# Mutating a nanobody against an acyl carrier protein

The target is an acyl carrier protein from Alphaproteobacteria.

Target sequence: MSCNCIIEFNAAAYIRDRLCATVKHCLGIRVSEVKLGHRLIEDLHCDSIDHVEIAMAIEDRFGIAITDDEAARCSTVADYADLIGDKLKAAFPAAGGAQCAAS

Starting nanobody, numbered sequentially along the chain: QVQLVESGGGLVQTGDSLRLSCAASGRTSGITIMGWFRQAPGKERELVAAILVSSGSTYYADFAKGRFTISRDNAKNMLYLRMSSLKPEDTAVYYCAAKQRIRVGGGYRTEKYWGQGTQVTVSS

This is the structural model for those sequences.
Amino acid sequence: MSCNCIIEFNAAAYIRDRLCATVKHCLGIRVSEVKLGHRLIEDLHCDSIDHVEIAMAIEDRFGIAITDDEAARCSTVADYADLIGDKLKAAFPAAGGAQCAAS
Amino acid sequence: QVQLVESGGGLVQTGDSLRLSCAASGRTSGITIMGWFRQAPGKERELVAAILVSSGSTYYADFAKGRFTISRDNAKNMLYLRMSSLKPEDTAVYYCAAKQRIRVGGGYRTEKYWGQGTQVTVSS
């Protein structure tokens, strides 16, 4: 039985790959690659419309809600990966209680 | 090229409602997001509301939640901002903005467009 381990393990790789692709899609060819360590302003040169598009695209891609305060605290792509992980864990509550209930 | 033209601003009293409109014209295919920004005298331009074209998902700044509604008419390339329960602190120039993906060799380039703005003044 590895439901929790599989979900947690797959979630990290799933989040990274989809998040980086989402950010790359919003920014286009002006960035060659998006990595977790990249800073949104200093490395990726996001302005406010870029940032709001990225946050909204993340909400759509992952089915989560991101508040203004949460978005403002995300300085790096990794910050968004952590936020997404926290939101997805909240959507599947009680890590010990519900992890193997899916049919 | 995309051109954005705002309208619907004016002088109103506290508590009033207004609807701002933004007409997008030109080569509008590939627009991914549209939004409203505002700039009060002496302040930086700030986001009010945005809508993703592909999904229709909306975003509102905290000060706009419950009072403002963004919507888009895809067929007419119109963006709207309905503002209700207006307050003196809503006084600003309101700008329509759009971001467009343009296919080029090797991927997509993005372009950003701004309207000239429409003044909203809310008297106490």
């Amino acid at each position: 039985m590895s439901c929790n381990c599989i979900i947690e393990f797959n979630a990290a790789a799933y989040i990274r790959d989809r998040l980086c692709a989402t950010v790359k899609h919003c920014l286009g060819i002006r960035v060659s690659e998006v990595k977790l360590g990249h800073r949104l302003i200093e490395d990726l040169h996001c302005d406010s419309i870029d940032h709001v598009e990225i946050a909204m695209a993340i909400e759509d891609r992952f089915g989560i809600a991101i508040t203004d305060d949460e978005a403002a605290r995300c300085s790096t792509v990794a910050d968004y990966a952590d936020l997404i992980g926290d939101k997805l864990k909240a959507a599947f509550p009680a890590a010990g209680g519900a992890q193997c209930a899916a049919s | 090229q995309v051109q954005l033209v705002e309208s619907g601003g004016g002088l109103v009293q506290t508590g009033d409602s207004l609807r701002l409109s933004c007409a997008a014209s030109g080569r509008t295919s590939g627009i991914t997001i549209m939004g409203w920004f505002r700039q009060a005298p002496g302040k930086e331009r700030e986001l009010v509301a945005a809508i993703l074209v592909s999904s229709g998902s909306t975003y509102y700044a905290d000060f706009a939640k419950g009072r403002f509604t963004i919507s888009r008419d895809n067929a007419k390339n119109m963006l709207y901002l309905r503002m209700s329960s207006l307050k003196p602190e809503d006084t600003a120039v309101y700008y329509c903005a759009a971001k467009q993906r343009i296919r080029v060799g090797g991927g997509y380039r993005t372009e950003k467009y701004w309207g000239q703005g429409t003044q909203v003044t809310v008297s106490s």

All structures and changes in binding described here were computed, and none was measured.

## 1. Leu52Arg/Lys112Tyr

With Leu52Arg in CDR2 and Lys112Tyr in CDR3, computed binding went down relative to the starting nanobody, which remained the template (the best design so far). Arg52 exchanged leucine's contact with target Met56 for packing against Ala57 and a salt bridge to Asp60. Lys112 had formed salt bridges with target Asp47 and Asp50, whereas tyrosine offered hydrogen bonds to Arg30 and Asp50. Losing a positive charge beside those aspartates may have outweighed anything Arg52 added.

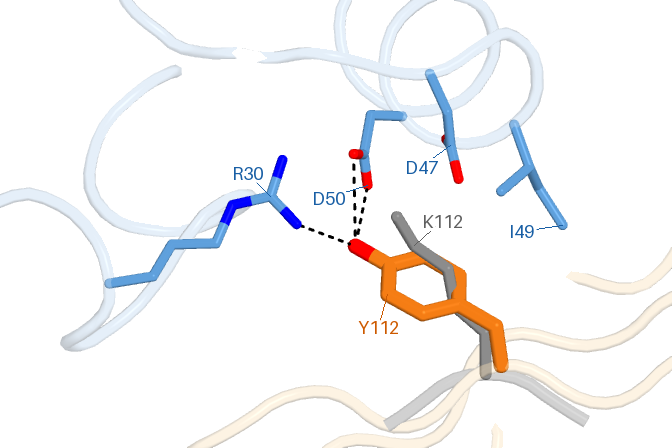
Lys112Tyr, with the old side chain in gray, the new one in orange, and target Arg30, Asp47, Ile49 and Asp50 in blue. These views use one predicted model apiece and draw its polar contacts as dashes; the discussion ignores those that don't recur across predictions.

## 2. Tyr108Gly/Lys112Arg

The CDR3 mutant Tyr108Gly/Lys112Arg was expected to be a weaker binder than the template. It could not be placed reliably on the target, so its contacts are unknown. Tyr108 had made a backbone-to-backbone hydrogen bond with target Ile29. Glycine can make that bond too, but may loosen the loop, while arginine at 112 keeps the charge but changes its reach and shape.

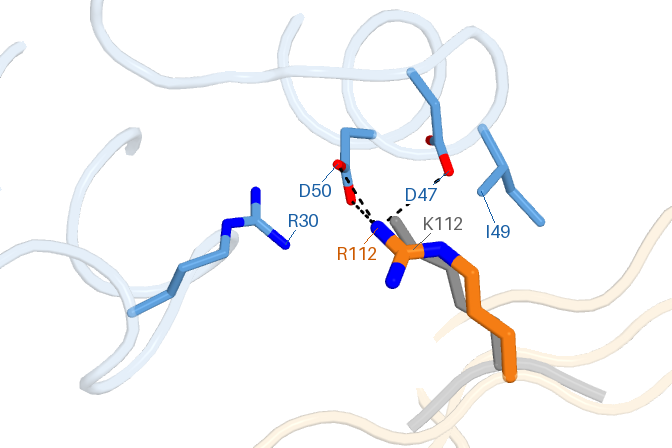
Lys112Arg beside target Arg30, Asp47, Ile49 and Asp50.

## 3. Ala50Asp/Val104Tyr

Ala50Asp/Val104Tyr was predicted to be strongly deleterious, and no dependable binding mode emerged. In the template, Ala50 of CDR2 lay against target Met56, and Val104 of CDR3 against target Ile29. Burying a carboxylate beside a methionine is generally costly, which makes the aspartate a plausible culprit, although the bulkier tyrosine could also have interfered.

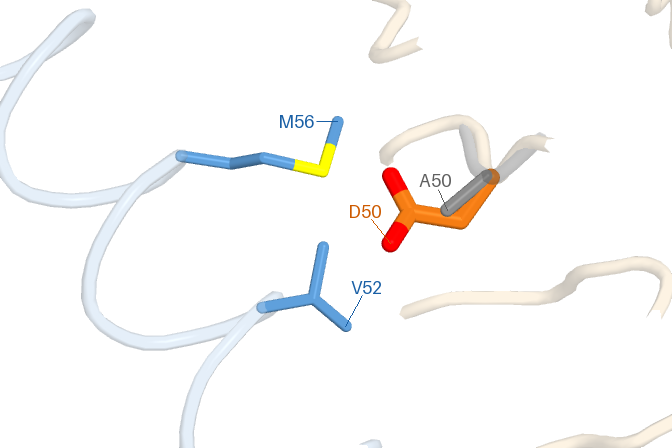
Ala50Asp near target Val52 and Met56, with the mutant laid onto the template's pose.

## 4. Lys99Arg/Tyr108Arg

Computed binding fell sharply for Lys99Arg/Tyr108Arg, both in CDR3. Lys99 had bridged target Asp50 and Glu53 while donating a hydrogen bond to the backbone of target Cys26, and Tyr108 had paired with the backbone of target Ile29. The mutant's placement was uncertain. Lysine's compact ammonium group may suit that site better than a broad guanidinium, but the loss of the aromatic ring at 108 could matter as much.

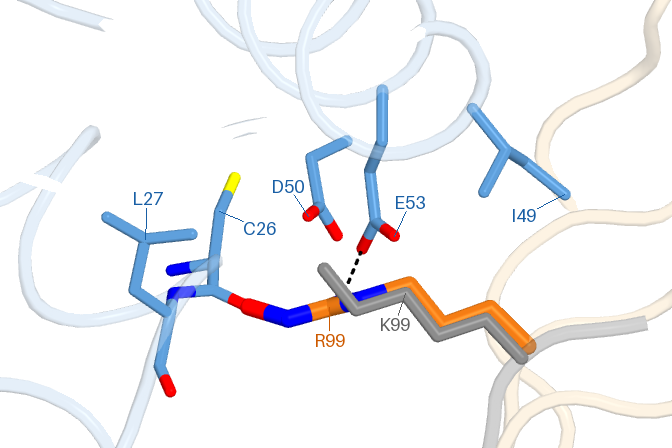
Lys99Arg among target Cys26, Leu27, Ile49, Asp50 and Glu53.

## 5. Ile33Ser/Lys112Ser

The Ile33Ser/Lys112Ser mutant was predicted to bind more weakly. Ile33 in CDR1 had rested against target Ile49 and Glu53, whereas serine only grazed Glu53. At binder position 112, a hydrogen bond to target Asp47 replaced the salt bridges to Asp47 and Asp50. Binder Tyr59 picked up contacts with target Thr67, but these apparently could not make up for the lost hydrophobic surface and charge pairing.

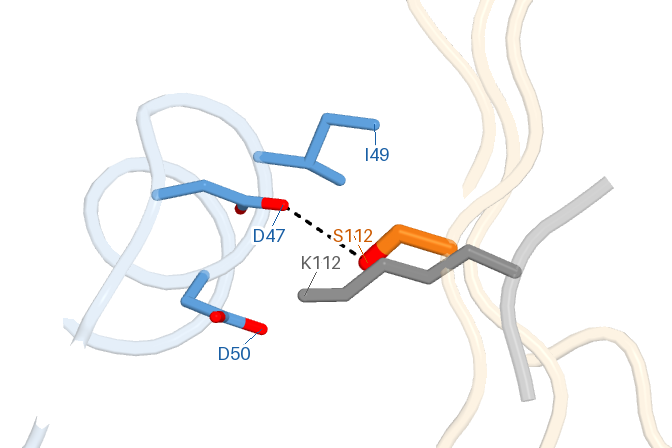
Lys112Ser with target Asp47, Ile49 and Asp50.

## 6. Ile33Ser/Arg101Trp

Combining Ile33Ser with Arg101Trp sent computed binding far down and left the complex poorly defined. Serine again removed the branched side chain that had covered target Ile49 and Glu53. In CDR3, Arg101 had touched target His25 and hydrogen-bonded to it, and a rigid indole may not fit where that flexible chain lay. The two effects cannot be separated here.

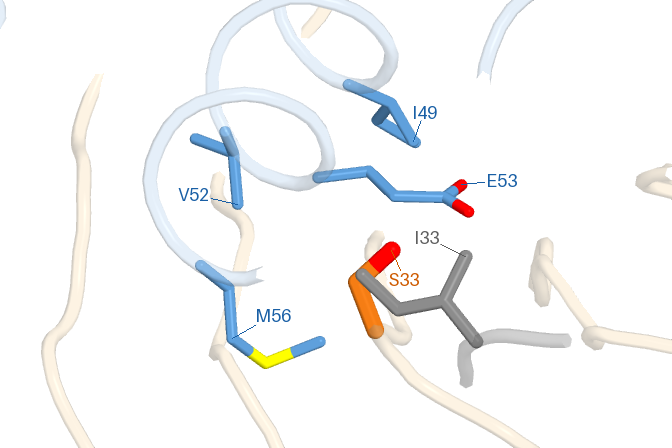
Ile33Ser facing target Ile49, Val52, Glu53 and Met56.

## 7. Ala50Asp/Arg101Asn

Ala50Asp/Arg101Asn was expected to be a much weaker binder. Its modelled arrangement was too uncertain to show whether the shorter Asn101 still reached target His25. Ala50Asp had now accompanied a large predicted loss with two different partners, adding to the suspicion that an acid is unwelcome against target Met56.

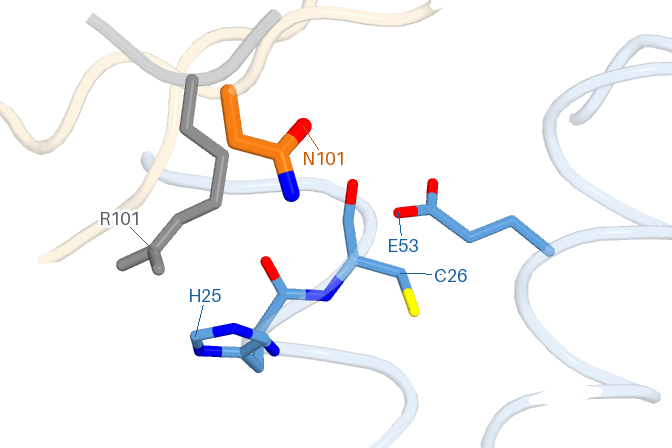
Arg101Asn near target His25, Cys26 and Glu53, with the mutant superimposed on the template's pose.

## 8. Ser29Phe/Leu52Arg

Ser29Phe/Leu52Arg was predicted to bind more tightly and became the template. Arg52 kept leucine's contact with target Met56, extended it to Ala57 and formed a salt bridge with Asp60. Arginine suits such a spot because its aliphatic stem can cover a nonpolar surface while its tip reaches an acid. Binder Lys65 also gained a salt bridge to target Asp68.

Neither serine nor phenylalanine at CDR1 position 29 made steady contact with the target, though an indirect contribution is possible. The contrast with mutant 1 suggests that Lys112Tyr was the liability there.

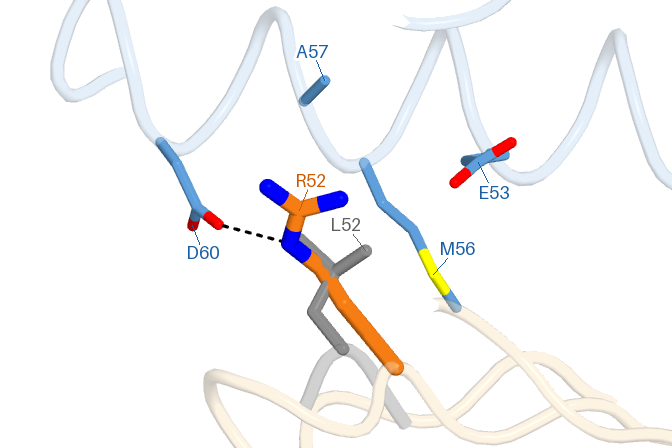
Leu52Arg alongside target Glu53, Met56, Ala57 and Asp60.

## 9. Ile33Ser/Arg52Trp

On the new template, Ile33Ser/Arg52Trp was predicted to be highly deleterious, with no trustworthy docked structure. Tryptophan is large enough to cover target Met56 and Ala57, but cannot replace arginine's salt bridge to Asp60. With binder Ile33 shortened as well, the mutant probably lost its hold on adjacent parts of the same target helix.

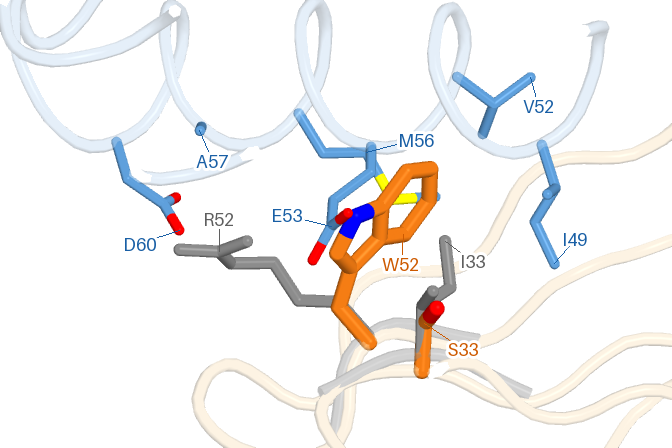
Ile33Ser/Arg52Trp overlaid on the template's pose, with target Ile49, Glu53, Met56, Ala57 and Asp60.

## 10. Ile33Lys/Lys99Ile

Computed binding dropped steeply with Ile33Lys/Lys99Ile, and the nanobody's position on the target was unresolved. The swap preserved net charge, but isoleucine at 99 cannot pair with target Asp50 and Glu53, and lysine at 33 put a charge where a hydrophobic side chain had met target Ile49. Where a charge sits therefore seems to matter, even on an acidic surface.

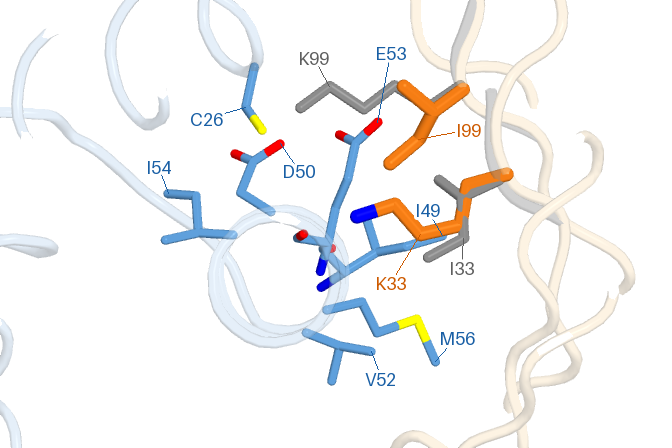
Ile33Lys/Lys99Ile laid onto the template's pose, with target residues including Cys26, Ile49, Asp50 and Glu53.

## 11. Thr32Ser/Arg103Tyr

Thr32Ser/Arg103Tyr was predicted to be beneficial, and both mutations were carried forward. Ser32 in CDR1 retained threonine's hydrogen bond to target Glu53, while CDR3 residue 103 had no persistent target contact before or after. Packing shifted elsewhere: binder Phe37 took over from Leu47 against target Ser48, binder Tyr59 moved from target Val52 to Ala55 and Met56, and binder Ile33 lost touch with target Ile49. These exchanges do not clearly explain the gain.

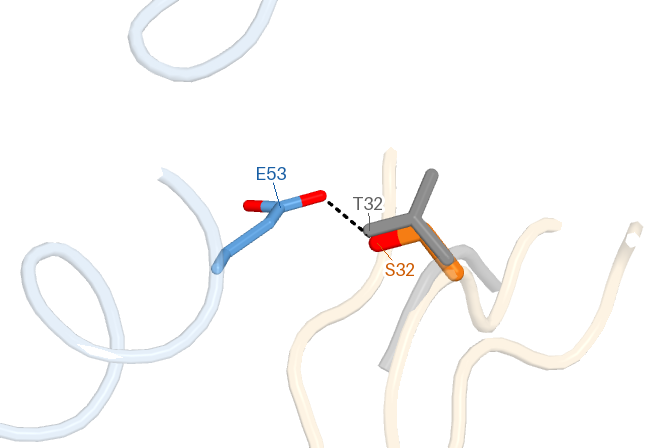
Thr32Ser next to target Glu53.

## 12. Arg101Lys/Val104Thr

The CDR3 pair Arg101Lys/Val104Thr was predicted to be about neutral, so the template was kept. By this stage Arg101 formed a salt bridge with target Glu53, whereas lysine found no lasting partner. Residue 104 only brushed target Ile29, as either valine or threonine. The salt bridge thus looked dispensable, perhaps because binder Lys99 and Ser32 already engaged the same glutamate.

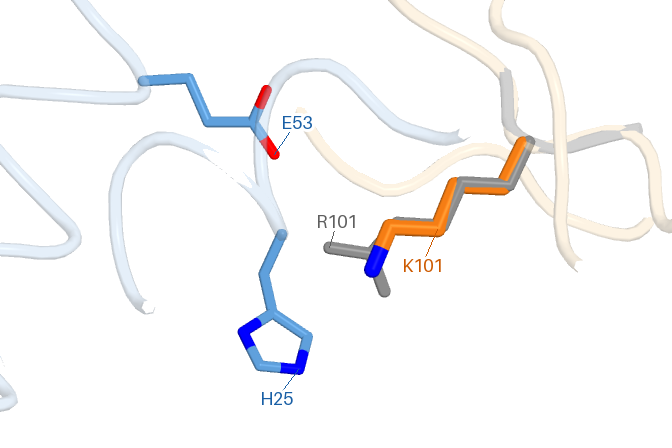
Arg101Lys with target His25 and Glu53.

## 13. Ser32His/Tyr108Lys

Ser32His/Tyr108Lys was predicted to bind far more weakly. His32 still hydrogen-bonded to target Glu53, and Lys108 kept the bonds to the backbones of target His25 and Ile29, though it lost tyrosine's contact with Gly28. Elsewhere, binder Ala97 and Lys99 came away from target Ile49, and binder Tyr59 lost a hydrogen bond to the backbone of target Asp68. A bulkier residue 32 or the missing ring at 108 may have disturbed the fit, but the contacts only partly explain so large a drop.

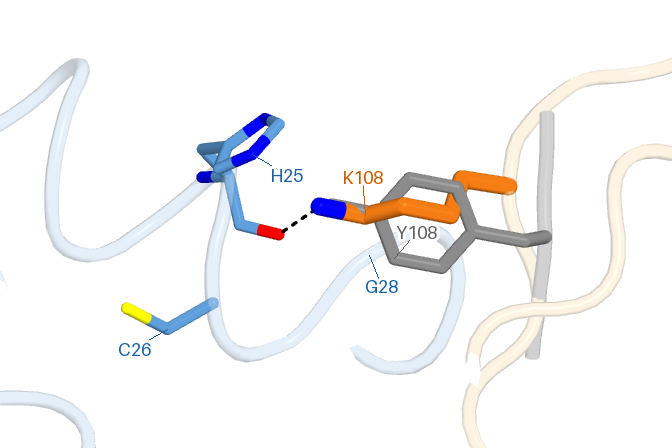
Tyr108Lys beside target His25, Cys26 and Gly28.

## 14. Ile33Tyr/Ala50Asn

A much weaker binder was expected from Ile33Tyr/Ala50Asn, for which no convincing complex was obtained. In the template, Ile33 lay against target Glu53, and Ala50 made only glancing contact with target Val52 and Met56. Both replacements are larger and more polar, so they may have crowded the helix or buried polar groups without partners.

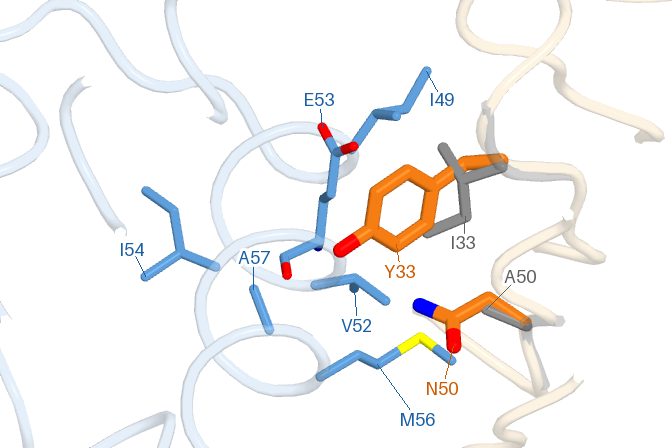
Ile33Tyr/Ala50Asn superimposed on the template's pose, near target Ile49, Val52, Glu53 and Met56.

## 15. Arg101Gly/Glu111Val

Computed binding went up with Arg101Gly/Glu111Val, and this CDR3 mutant became the template. Glycine gave up the salt bridge to target Glu53, and residue 111 made no steady contact in either form. Binder Ile33, Leu47 and Tyr59 regained their contacts with target Ile49, Ser48 and Val52, respectively, reversing the shifts of mutant 11.

No direct contact accounts for the improvement. Removing Glu111 might have eased repulsion from the acidic target surface, or glycine might have let the loop settle differently.

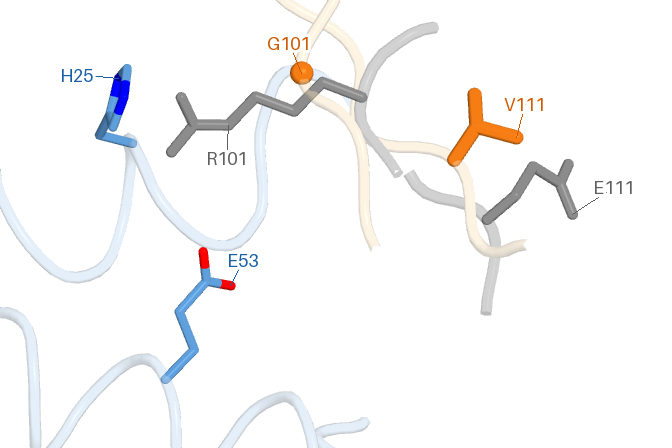
Arg101Gly/Glu111Val with target His25 and Glu53.

## 16. Lys99Arg/Tyr108Arg

Tried on the updated template, Lys99Arg/Tyr108Arg was again predicted to be strongly deleterious. This time the contacts could be read. Arg99 kept the interactions with target Cys26, Asp50 and Glu53, but its charge came close to target Arg30. Arg108 retained the backbone bond to target Ile29 and gained a salt bridge to Glu53, while losing tyrosine's packing against His25. Repulsion, lost packing or both may have outweighed the added ion pair.

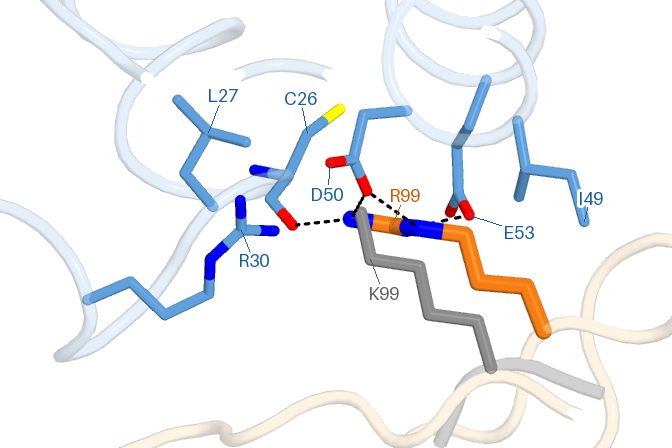
Lys99Arg surrounded by target Cys26, Leu27, Arg30, Ile49, Asp50 and Glu53.

## 17. Tyr108Arg/Lys112Tyr

With Tyr108Arg/Lys112Tyr, computed binding went down by a wide margin. Arg108 still touched target His25 and paired with the backbone of Ile29. As in mutant 1, Tyr112 hydrogen-bonded to target Arg30 and Asp50 in place of lysine's salt bridges to Asp47 and Asp50. That is the clearest chemical loss, although every mutant containing Tyr108Arg fared very poorly, so either mutation could be responsible.

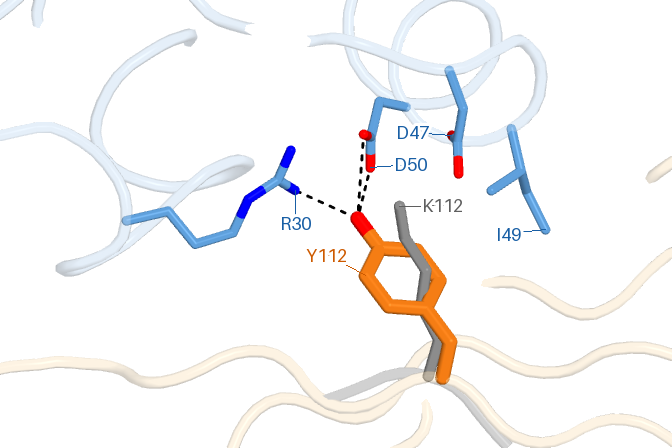
Lys112Tyr near target Arg30, Asp47, Ile49 and Asp50.

## The resulting design

The best design overall was mutant 15, which carried Ser29Phe/Thr32Ser/Leu52Arg/Arg101Gly/Arg103Tyr/Glu111Val. It was predicted to bind much more tightly than the starting nanobody, and its interface was modelled with confidence.

Final sequence: QVQLVESGGGLVQTGDSLRLSCAASGRTFGISIMGWFRQAPGKERELVAAIRVSSGSTYYADFAKGRFTISRDNAKNMLYLRMSSLKPEDTAVYYCAAKQGIYVGGGYRTVKYWGQGTQVTVSS

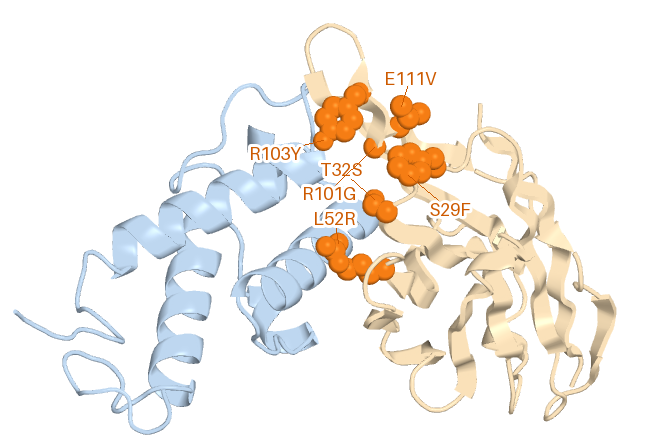
The final complex, with the target in pale blue, the nanobody in pale orange and the side chains that differ from the start as orange spheres.

## What this target wants from a binder

The predictions favor well-placed positive charges along the target's acidic helical surface. Binder Lys99 pairs with target Asp50 and Glu53, Lys112 with target Asp47 and Asp50, Arg52 with target Asp60, and framework Lys65 with target Asp68. Between them, they favor hydrophobic or aromatic side chains at binder positions 33, 37, 47 and 59 to cover target Ile49 and Val52. A small hydroxyl residue at binder position 32 suits target Glu53. In CDR3, Tyr108 lies against target His25 and, together with Arg109 and Thr110, holds the target segment from Leu27 to Ile29.

Because mutations came in pairs, the rules for single positions are inferences. Still, every mutant that replaced binder Ile33, Ala50, Lys99, Tyr108 or Lys112 lost computed binding, even when lysine became arginine. The predictions therefore argue against polar residues at 33, larger polar or acidic ones at 50, and giving up the lysines or Tyr108. They also give no support to adding positive charge indiscriminately: Arg101 was dispensable, and a new salt bridge from position 108 did not rescue its mutant.